Interviewer: The target is an SCP2 domain-containing protein from unclassified Acidobacteriota: MEAIFKGLCKRFNKGNVKAERTYYFSLGDDEKWVVKLTKEKCTVKKGKTEDADCFFKGSGEMFLEVWNGRHQLGPADFLTGSVKSNNPMLLKDFVAAFRKDKA

The starting binder is a nanobody, numbered sequentially along its chain: QVQLVESGGGLVQAGGSLRLSCAASGFTAGVILFAWFRRAPGKEREFVAYIFVNVGYAEYTDSVKGRFTISRDHAKNTVSLQMNSLRPEDTAVYYCAKVDVSIDTEYIYWGQGTRVTVSA

Co-folded model of the target and the binder:
């Protein structure tokens, strides 16, 4: 988790984001990350926020499956509570905003 | 208290249409996810559709894709399920569920159900 978030902004595709977006990822007790995206800027910090446009709460393992494209979020994830989010479309936009060319 | 009231059920011939409504009362500050479930006679409750009300993102179980449409009326705090091309296998009691989600909490509220009968 930490390695992905600390390297995240190096992968940011400028211009892919239409508006300012704040994302909050709660992936475990010590795995809380705030990512802010604009058209030109990406910032990442460890910590909590109450003012995110989009939040993701779930296990680190679930985040990795979604990040790597091995799992598509669907009804079972949200209705069982294994993933909590306010906006699945913004989560898709987040994953799409970054290069995955090392894979 | 949050209360969910389903309406719009009834008897319809195969190939017909019905529109179910779910009216919610009570205030919530979090993310609002509405879902429809159904229970056919002798079977377990199954998922039909859900919608993230604030963004309009919806998904459906495979057996109803292209026939059912979940929609919202944000001003009235209601969610509807438009059911077209109904088949006898759609016969069930349909339940509305409202899931209020914040980062740290989740509350689930269930309606009492409305009966849909589709005759051959």
């Amino acid at each position: 988790m930490e390695a992905i978030f600390k390297g995240l902004c190096k992968r940011f595709n400028k211009g892919n984001v239409k508006a300012e977006r704040t994302y909050y990822f709660s992936l475990g007790d010590d795995e809380k990350w705030v990512v802010k995206l604009t058209k030109e800027k990406c910032t990442v910090k460890k910590g909590k926020t109450e003012d995110a446009d989009c939040f993701f709460k779930g296990s680190g393992e679930m985040f990795l499956e979604v990040w790597n494209g091995r799992h598509q979020l669907g009804p079972a994830d949200f209705l069982t509570g294994s993933v909590k989010s306010n906006n699945p479309m913004l989560l898709k936009d987040f994953v799409a905003a970054f290069r995955k060319d090392k894979a | 208290q949050v209360q969910l009231v389903e309406s719009g059920g009834g008897l319809v011939q195969a190939g017909g249409s019905l529109r179910l409504s779910c009216a919610a009362s009570g205030f919530t500050a979090g993310v609002i996810l509405f879902a429809w479930f159904r229970r056919a006679p002798g079977k377990e409750r199954e998922f039909v559709a859900y919608i993230f009300v604030n963004v309009g993102y919806a998904e459906y179980t495979d057996s109803v894709k292209g026939r059912f449409t979940i929609s919202r009326d944000h001003a009235k705090n209601t969610v509807s399920l438009q059911m077209n091309s109904l088949r006898p296998e759609d016969t069930a009691v349909y339940y509305c569920a409202k899931v209020d989600v914040s980062i740290d909490t989740e509350y689930i509220y269930w309606g009492q159900g409305t009966r849909v009968t589709v005759s051959a």

Designer: All structures and effects on binding here are computed predictions, not measurements.

Interviewer: The binder's Tyr50, in CDR2, rests against target Gly74, Pro75 and Phe78. Does Tyr50→Asp disrupt association?

Designer: Yes, predicted association is severely disrupted, and no reliable bound arrangement emerges. Aspartate probably suffers from removing a broad ring and putting a charge against a nonpolar patch.

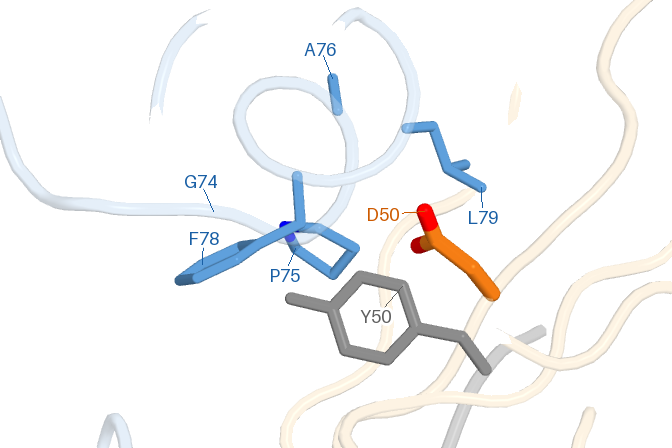
Tyr50→Asp near target Gly74, Pro75 and Phe78, with the old side chain gray, the new one orange and target residues blue. Throughout, dashed lines are the polar contacts of just the one model drawn; the text goes by what most predictions agree on, which may be fewer bonds.

Interviewer: In CDR2, Val55 lies against target Asn87, while Glu59 grazes target Leu73 and Pro75. Which binds more tightly, Val55→Thr/Glu59→His or the parent sequence?

Designer: The parent sequence is expected to. The candidate has no dependable position on the target. Threonine adds polarity and histidine removes a negative charge, but their effects cannot be separated here.

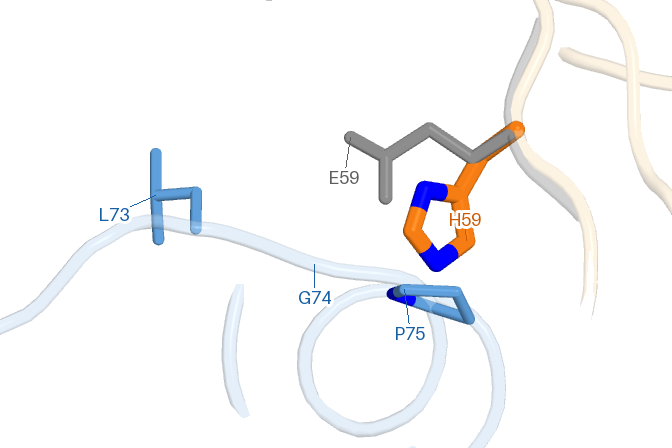
Glu59→His, overlaid on the parent's pose, beside target Leu73, Gly74 and Pro75.

Interviewer: Phe52 in CDR2 contacts target Phe78 and Pro88. Would Phe52→Ile make binding weaker or stronger?

Designer: Weaker, most likely, and the modelled placement becomes uncertain. Isoleucine is still hydrophobic, which suggests that the flat ring's shape and reach matter against these two target rings.

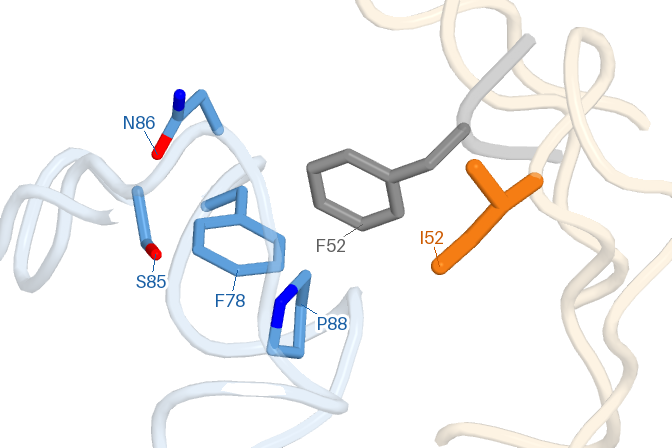
Phe52→Ile with target Phe78, Asn86 and Pro88.

Interviewer: Return to the binder's Tyr50, against target Gly74, Pro75 and Phe78. Is binding lost with Tyr50→Arg?

Designer: Yes, predicted binding declines sharply, leaving no trustworthy contacts to inspect. Both charges fare badly here, so the patch seems to prefer an uncharged aromatic surface.

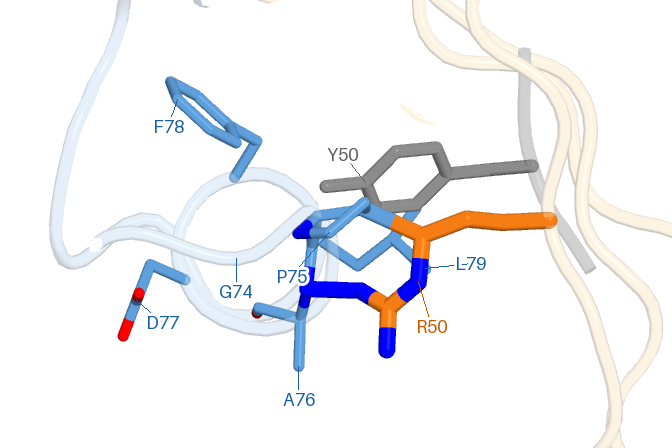
Tyr50→Arg beside target Gly74, Pro75, Phe78 and Leu79.

Interviewer: Asp104 in CDR3 just brushes target Lys57. Before I put Asp104→Trp on the order sheet, does it hurt binding?

Designer: Yes, binding is expected to suffer, and the complex is poorly defined. Tryptophan may be too bulky, and it gives up a negative charge near that lysine.

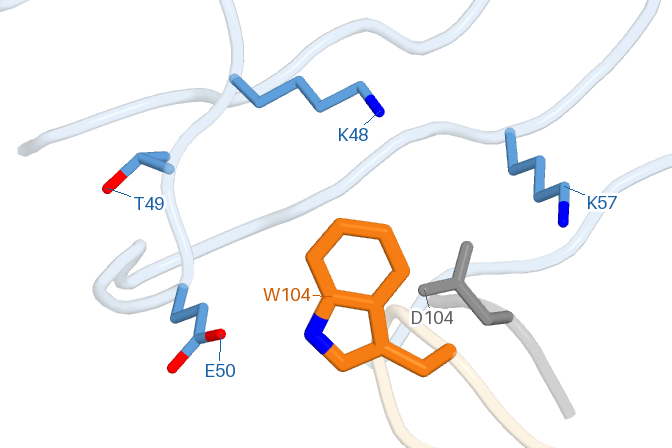
Asp104→Trp with target Lys48, Glu50 and Lys57.

Interviewer: The binder's Phe52 meets target Phe78 and Pro88. Its Ile103, in CDR3, lies on target Tyr24 and Phe55 and makes a backbone hydrogen bond to Lys57. Does Phe52→Leu/Ile103→Asp disrupt association?

Designer: Yes, severely in the prediction, with no convincing bound structure. Losing a ring and putting a charge on an aromatic patch could both contribute.

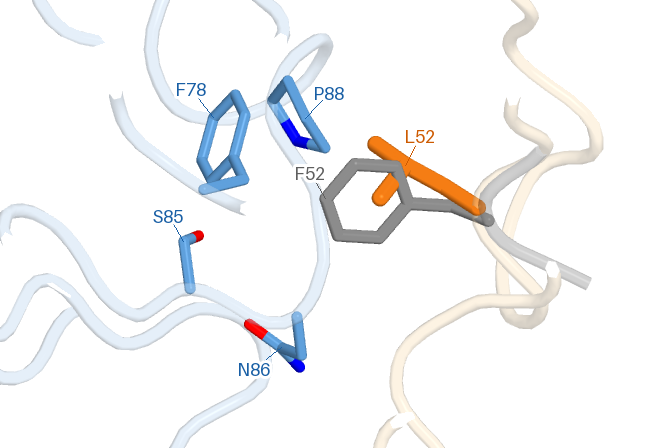
Phe52→Leu, overlaid on the parent's pose, near target Phe78, Asn86 and Pro88.

Interviewer: In CDR2, Asn54 has no consistent partner, and Val55 touches target Asn87. Compare Asn54→Gln/Val55→Asn with the parent sequence: which binds more tightly?

Designer: The parent does, as modelled, and the candidate's placement is unclear. Valine's compact nonpolar surface may fit better than an amide, though the glutamine could also be responsible.

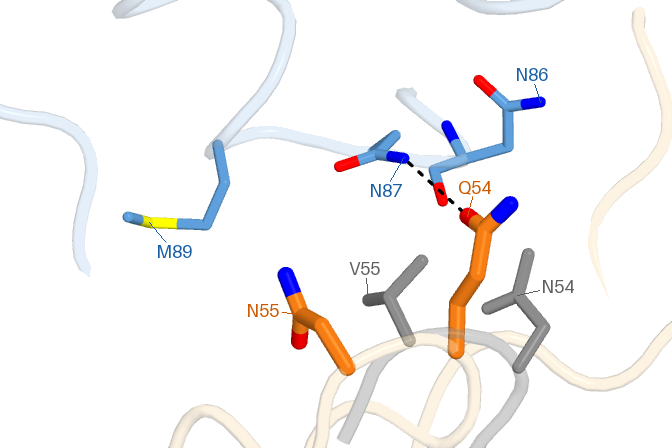
Asn54→Gln/Val55→Asn beside target Asn86, Asn87 and Met89.

Interviewer: The binder's Glu59 only skims target Leu73 and Pro75. Would Glu59→Val bind more weakly or more strongly?

Designer: Much more weakly, the prediction suggests, with no settled pose. Glutamate's faint contacts don't explain so large a loss.

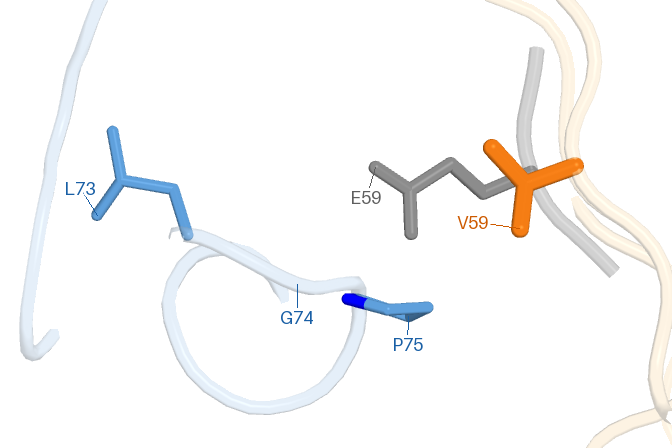
Glu59→Val near target Leu73, Gly74 and Pro75.

Interviewer: Tyr57 in CDR2 covers target Pro88 and Met89, while the binder's Ile103 meets target Tyr24, Phe55 and Lys57. Is binding lost with Tyr57→Asp/Ile103→Leu?

Designer: Yes, computed binding declines, and the new contacts are uncertain. Aspartate seems a poor partner for proline and methionine, but leucine's different branching may matter too.

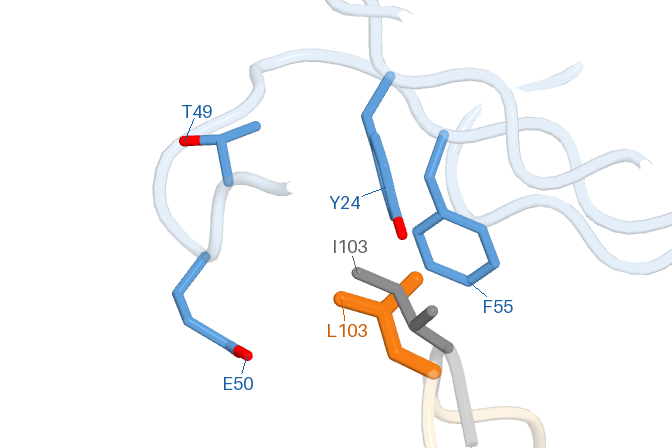
Ile103→Leu with target Tyr24 and Phe55.

Interviewer: Leu33 in CDR1 lightly touches target Phe78 and Leu79, and the binder's Asn54 makes no lasting contact. Before I order Leu33→Trp/Asn54→Glu, does it hurt binding?

Designer: Yes, predicted binding suffers greatly, and the binder cannot be placed reliably. Tryptophan might crowd the target's helix, although the added charge cannot be ruled out.

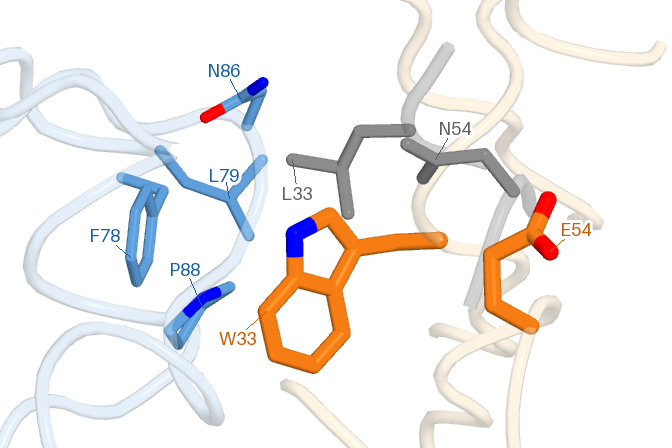
Leu33→Trp/Asn54→Glu with target Phe78, Leu79, Asn86 and Pro88.

Interviewer: The binder's Val55 sits against Asn87 in a target loop. Does Val55→Leu alone disrupt association?

Designer: Yes, modelled association is disrupted, without a clear bound arrangement. Leucine keeps the nonpolar character, so valine's smaller size or its branching probably matters.

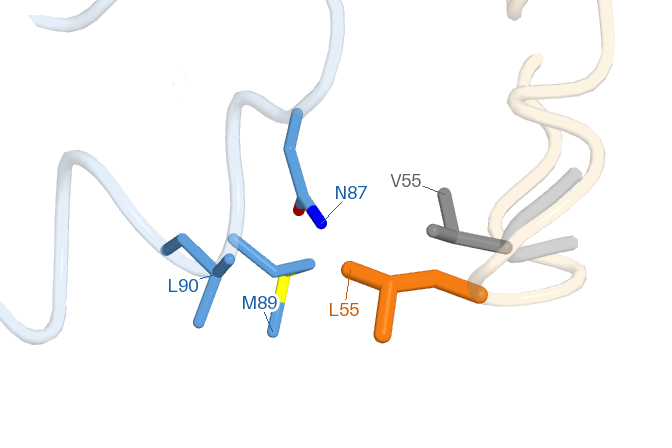
Val55→Leu near target Asn87, Met89 and Leu90.

Interviewer: The binder's Tyr57 leans on target Pro88 and Met89. Which binds more tightly, Tyr57→Arg or the parent sequence?

Designer: The parent, according to the prediction, which leaves the candidate's position in doubt. Arginine, like aspartate earlier, presumably cannot replace a ring lying against these nonpolar side chains.

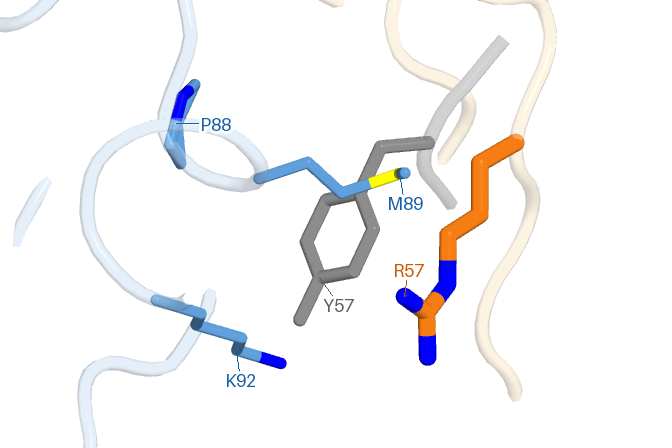
Tyr57→Arg beside target Pro88, Met89 and Lys92.

Interviewer: Ala58 in CDR2 has no regular target contact, and Val101 in CDR3 rests on target Lys84. Would Ala58→Thr/Val101→Leu make binding weaker or stronger?

Designer: Stronger, by prediction, so this becomes the parent sequence. Thr58 still has no steady partner, while Leu101 lightly reaches target Phe55, Phe78, Val83, Lys84 and Ser85. The longer side chain may fill that partly aromatic space better, but neither change can be credited alone.

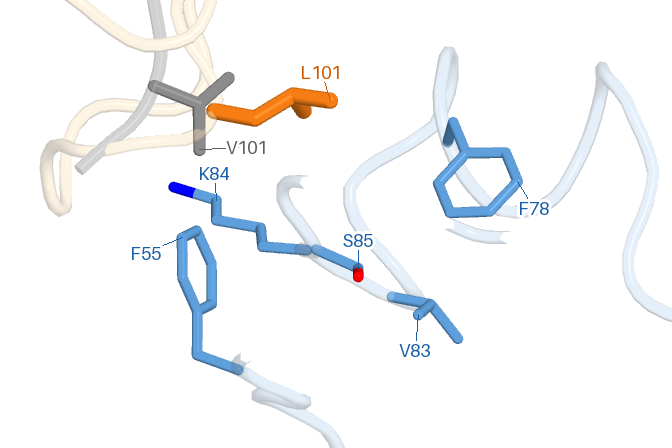
Val101→Leu among target Phe55, Phe78, Val83, Lys84 and Ser85.

Interviewer: In that new parent, Glu106 of CDR3 grazes target Thr80, Gly81 and Lys84. Is binding lost with Glu106→Phe?

Designer: No, a large gain is predicted, and the change joins the parent sequence. Phe106 settles against target Leu79, Thr80 and Gly81, where a helix gives way to a loop. A ring probably covers this uncharged surface better than a carboxylate, which prefers water. The binder's Leu101 also now presses on target Phe55, and its Asp104 forms a salt bridge with target Lys57, suggesting that more of CDR3 seats well.

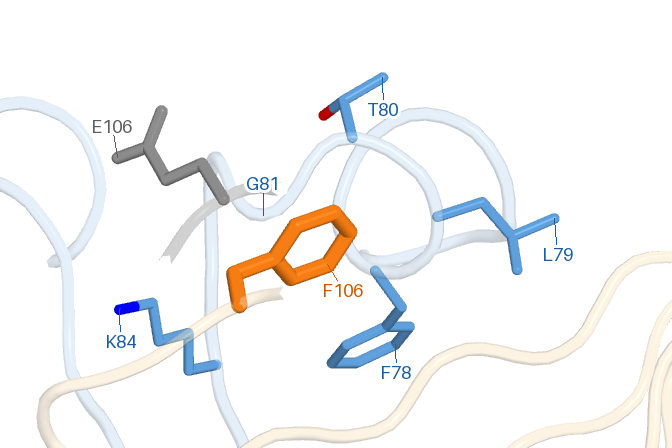
Glu106→Phe with target Leu79, Thr80, Gly81 and Lys84.

Interviewer: Ser102 in CDR3 has only glancing contact with target Phe55 and Lys84. Before Ser102→Arg goes on the order sheet, does it hurt binding?

Designer: Yes, computed binding suffers. Arg102 merely brushes target Lys84. The binder's Ile103 and Thr105 gain backbone hydrogen bonds to that lysine, but its Ala35 loses its packing against target Leu79, as does its Leu101 against target Phe55. The loop may shift, giving up nonpolar contact that the new bonds don't repay.

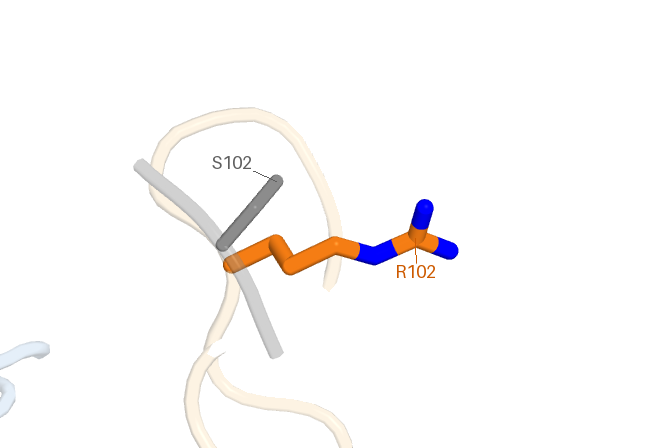
Ser102→Arg, with no target residue near enough to be drawn.

Interviewer: The binder's Asp104 has that salt bridge to target Lys57. Does Asp104→Asn disrupt association?

Designer: No, predicted association is about the same, and the parent sequence stays. Asn104 hydrogen bonds to the lysine, and the binder's Leu33 gains packing against target Phe78 and Leu79. Taken with the earlier tryptophan, this suggests that a small polar side chain matters more than the charge, though the added packing may compensate.

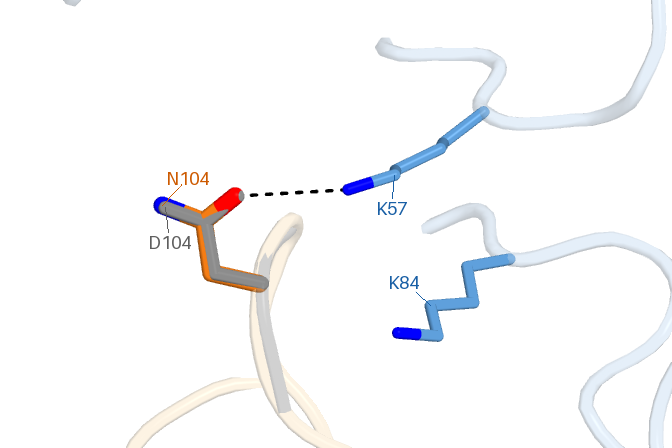
Asp104→Asn with target Lys57 and Lys84.

Interviewer: Which design comes out best overall?

Designer: The one carrying Ala58→Thr/Val101→Leu/Glu106→Phe, which has a confidently modelled interface and is predicted to bind far better than the start: QVQLVESGGGLVQAGGSLRLSCAASGFTAGVILFAWFRRAPGKEREFVAYIFVNVGYTEYTDSVKGRFTISRDHAKNTVSLQMNSLRPEDTAVYYCAKVDLSIDTFYIYWGQGTRVTVSA

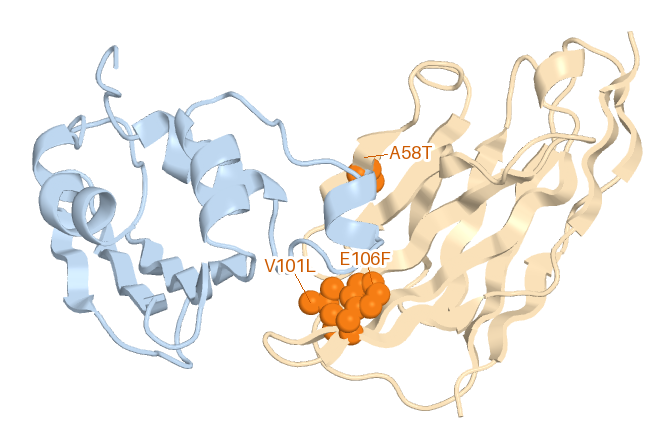
The whole final complex, with the target pale blue, the binder pale orange and side chains that differ from the start as orange spheres.

Interviewer: What does this target want from a binder?

Designer: The predictions favor aromatic and nonpolar cover over target Pro75, Phe78 and Leu79. The binder's Tyr50 spans that patch, supported by its Ala35 and framework Phe37 and Phe47, and its Phe106 extends the cover to target Thr80 and Gly81. Rings are also favored at binder positions 52 and 57, around target Pro88, with Tyr57 hydrogen bonding to target Lys92. A compact valine at binder position 55 suits target Asn87.

On the target's strands, the predictions favor aliphatic side chains: the binder's Val31, Leu101 and Ile103 all meet target Phe55. Ile103 also reaches target Tyr24 and Ser26 and keeps its backbone hydrogen bond to Lys57, a lysine that accepts either aspartate or asparagine from binder position 104.

On the binder, they argue against trading the CDR2 rings for charged or aliphatic side chains, adding bulk at 55, 102 or 104, and replacing Glu59. A light contact can mark room for improvement, as at position 106, but it doesn't make a residue safe to change.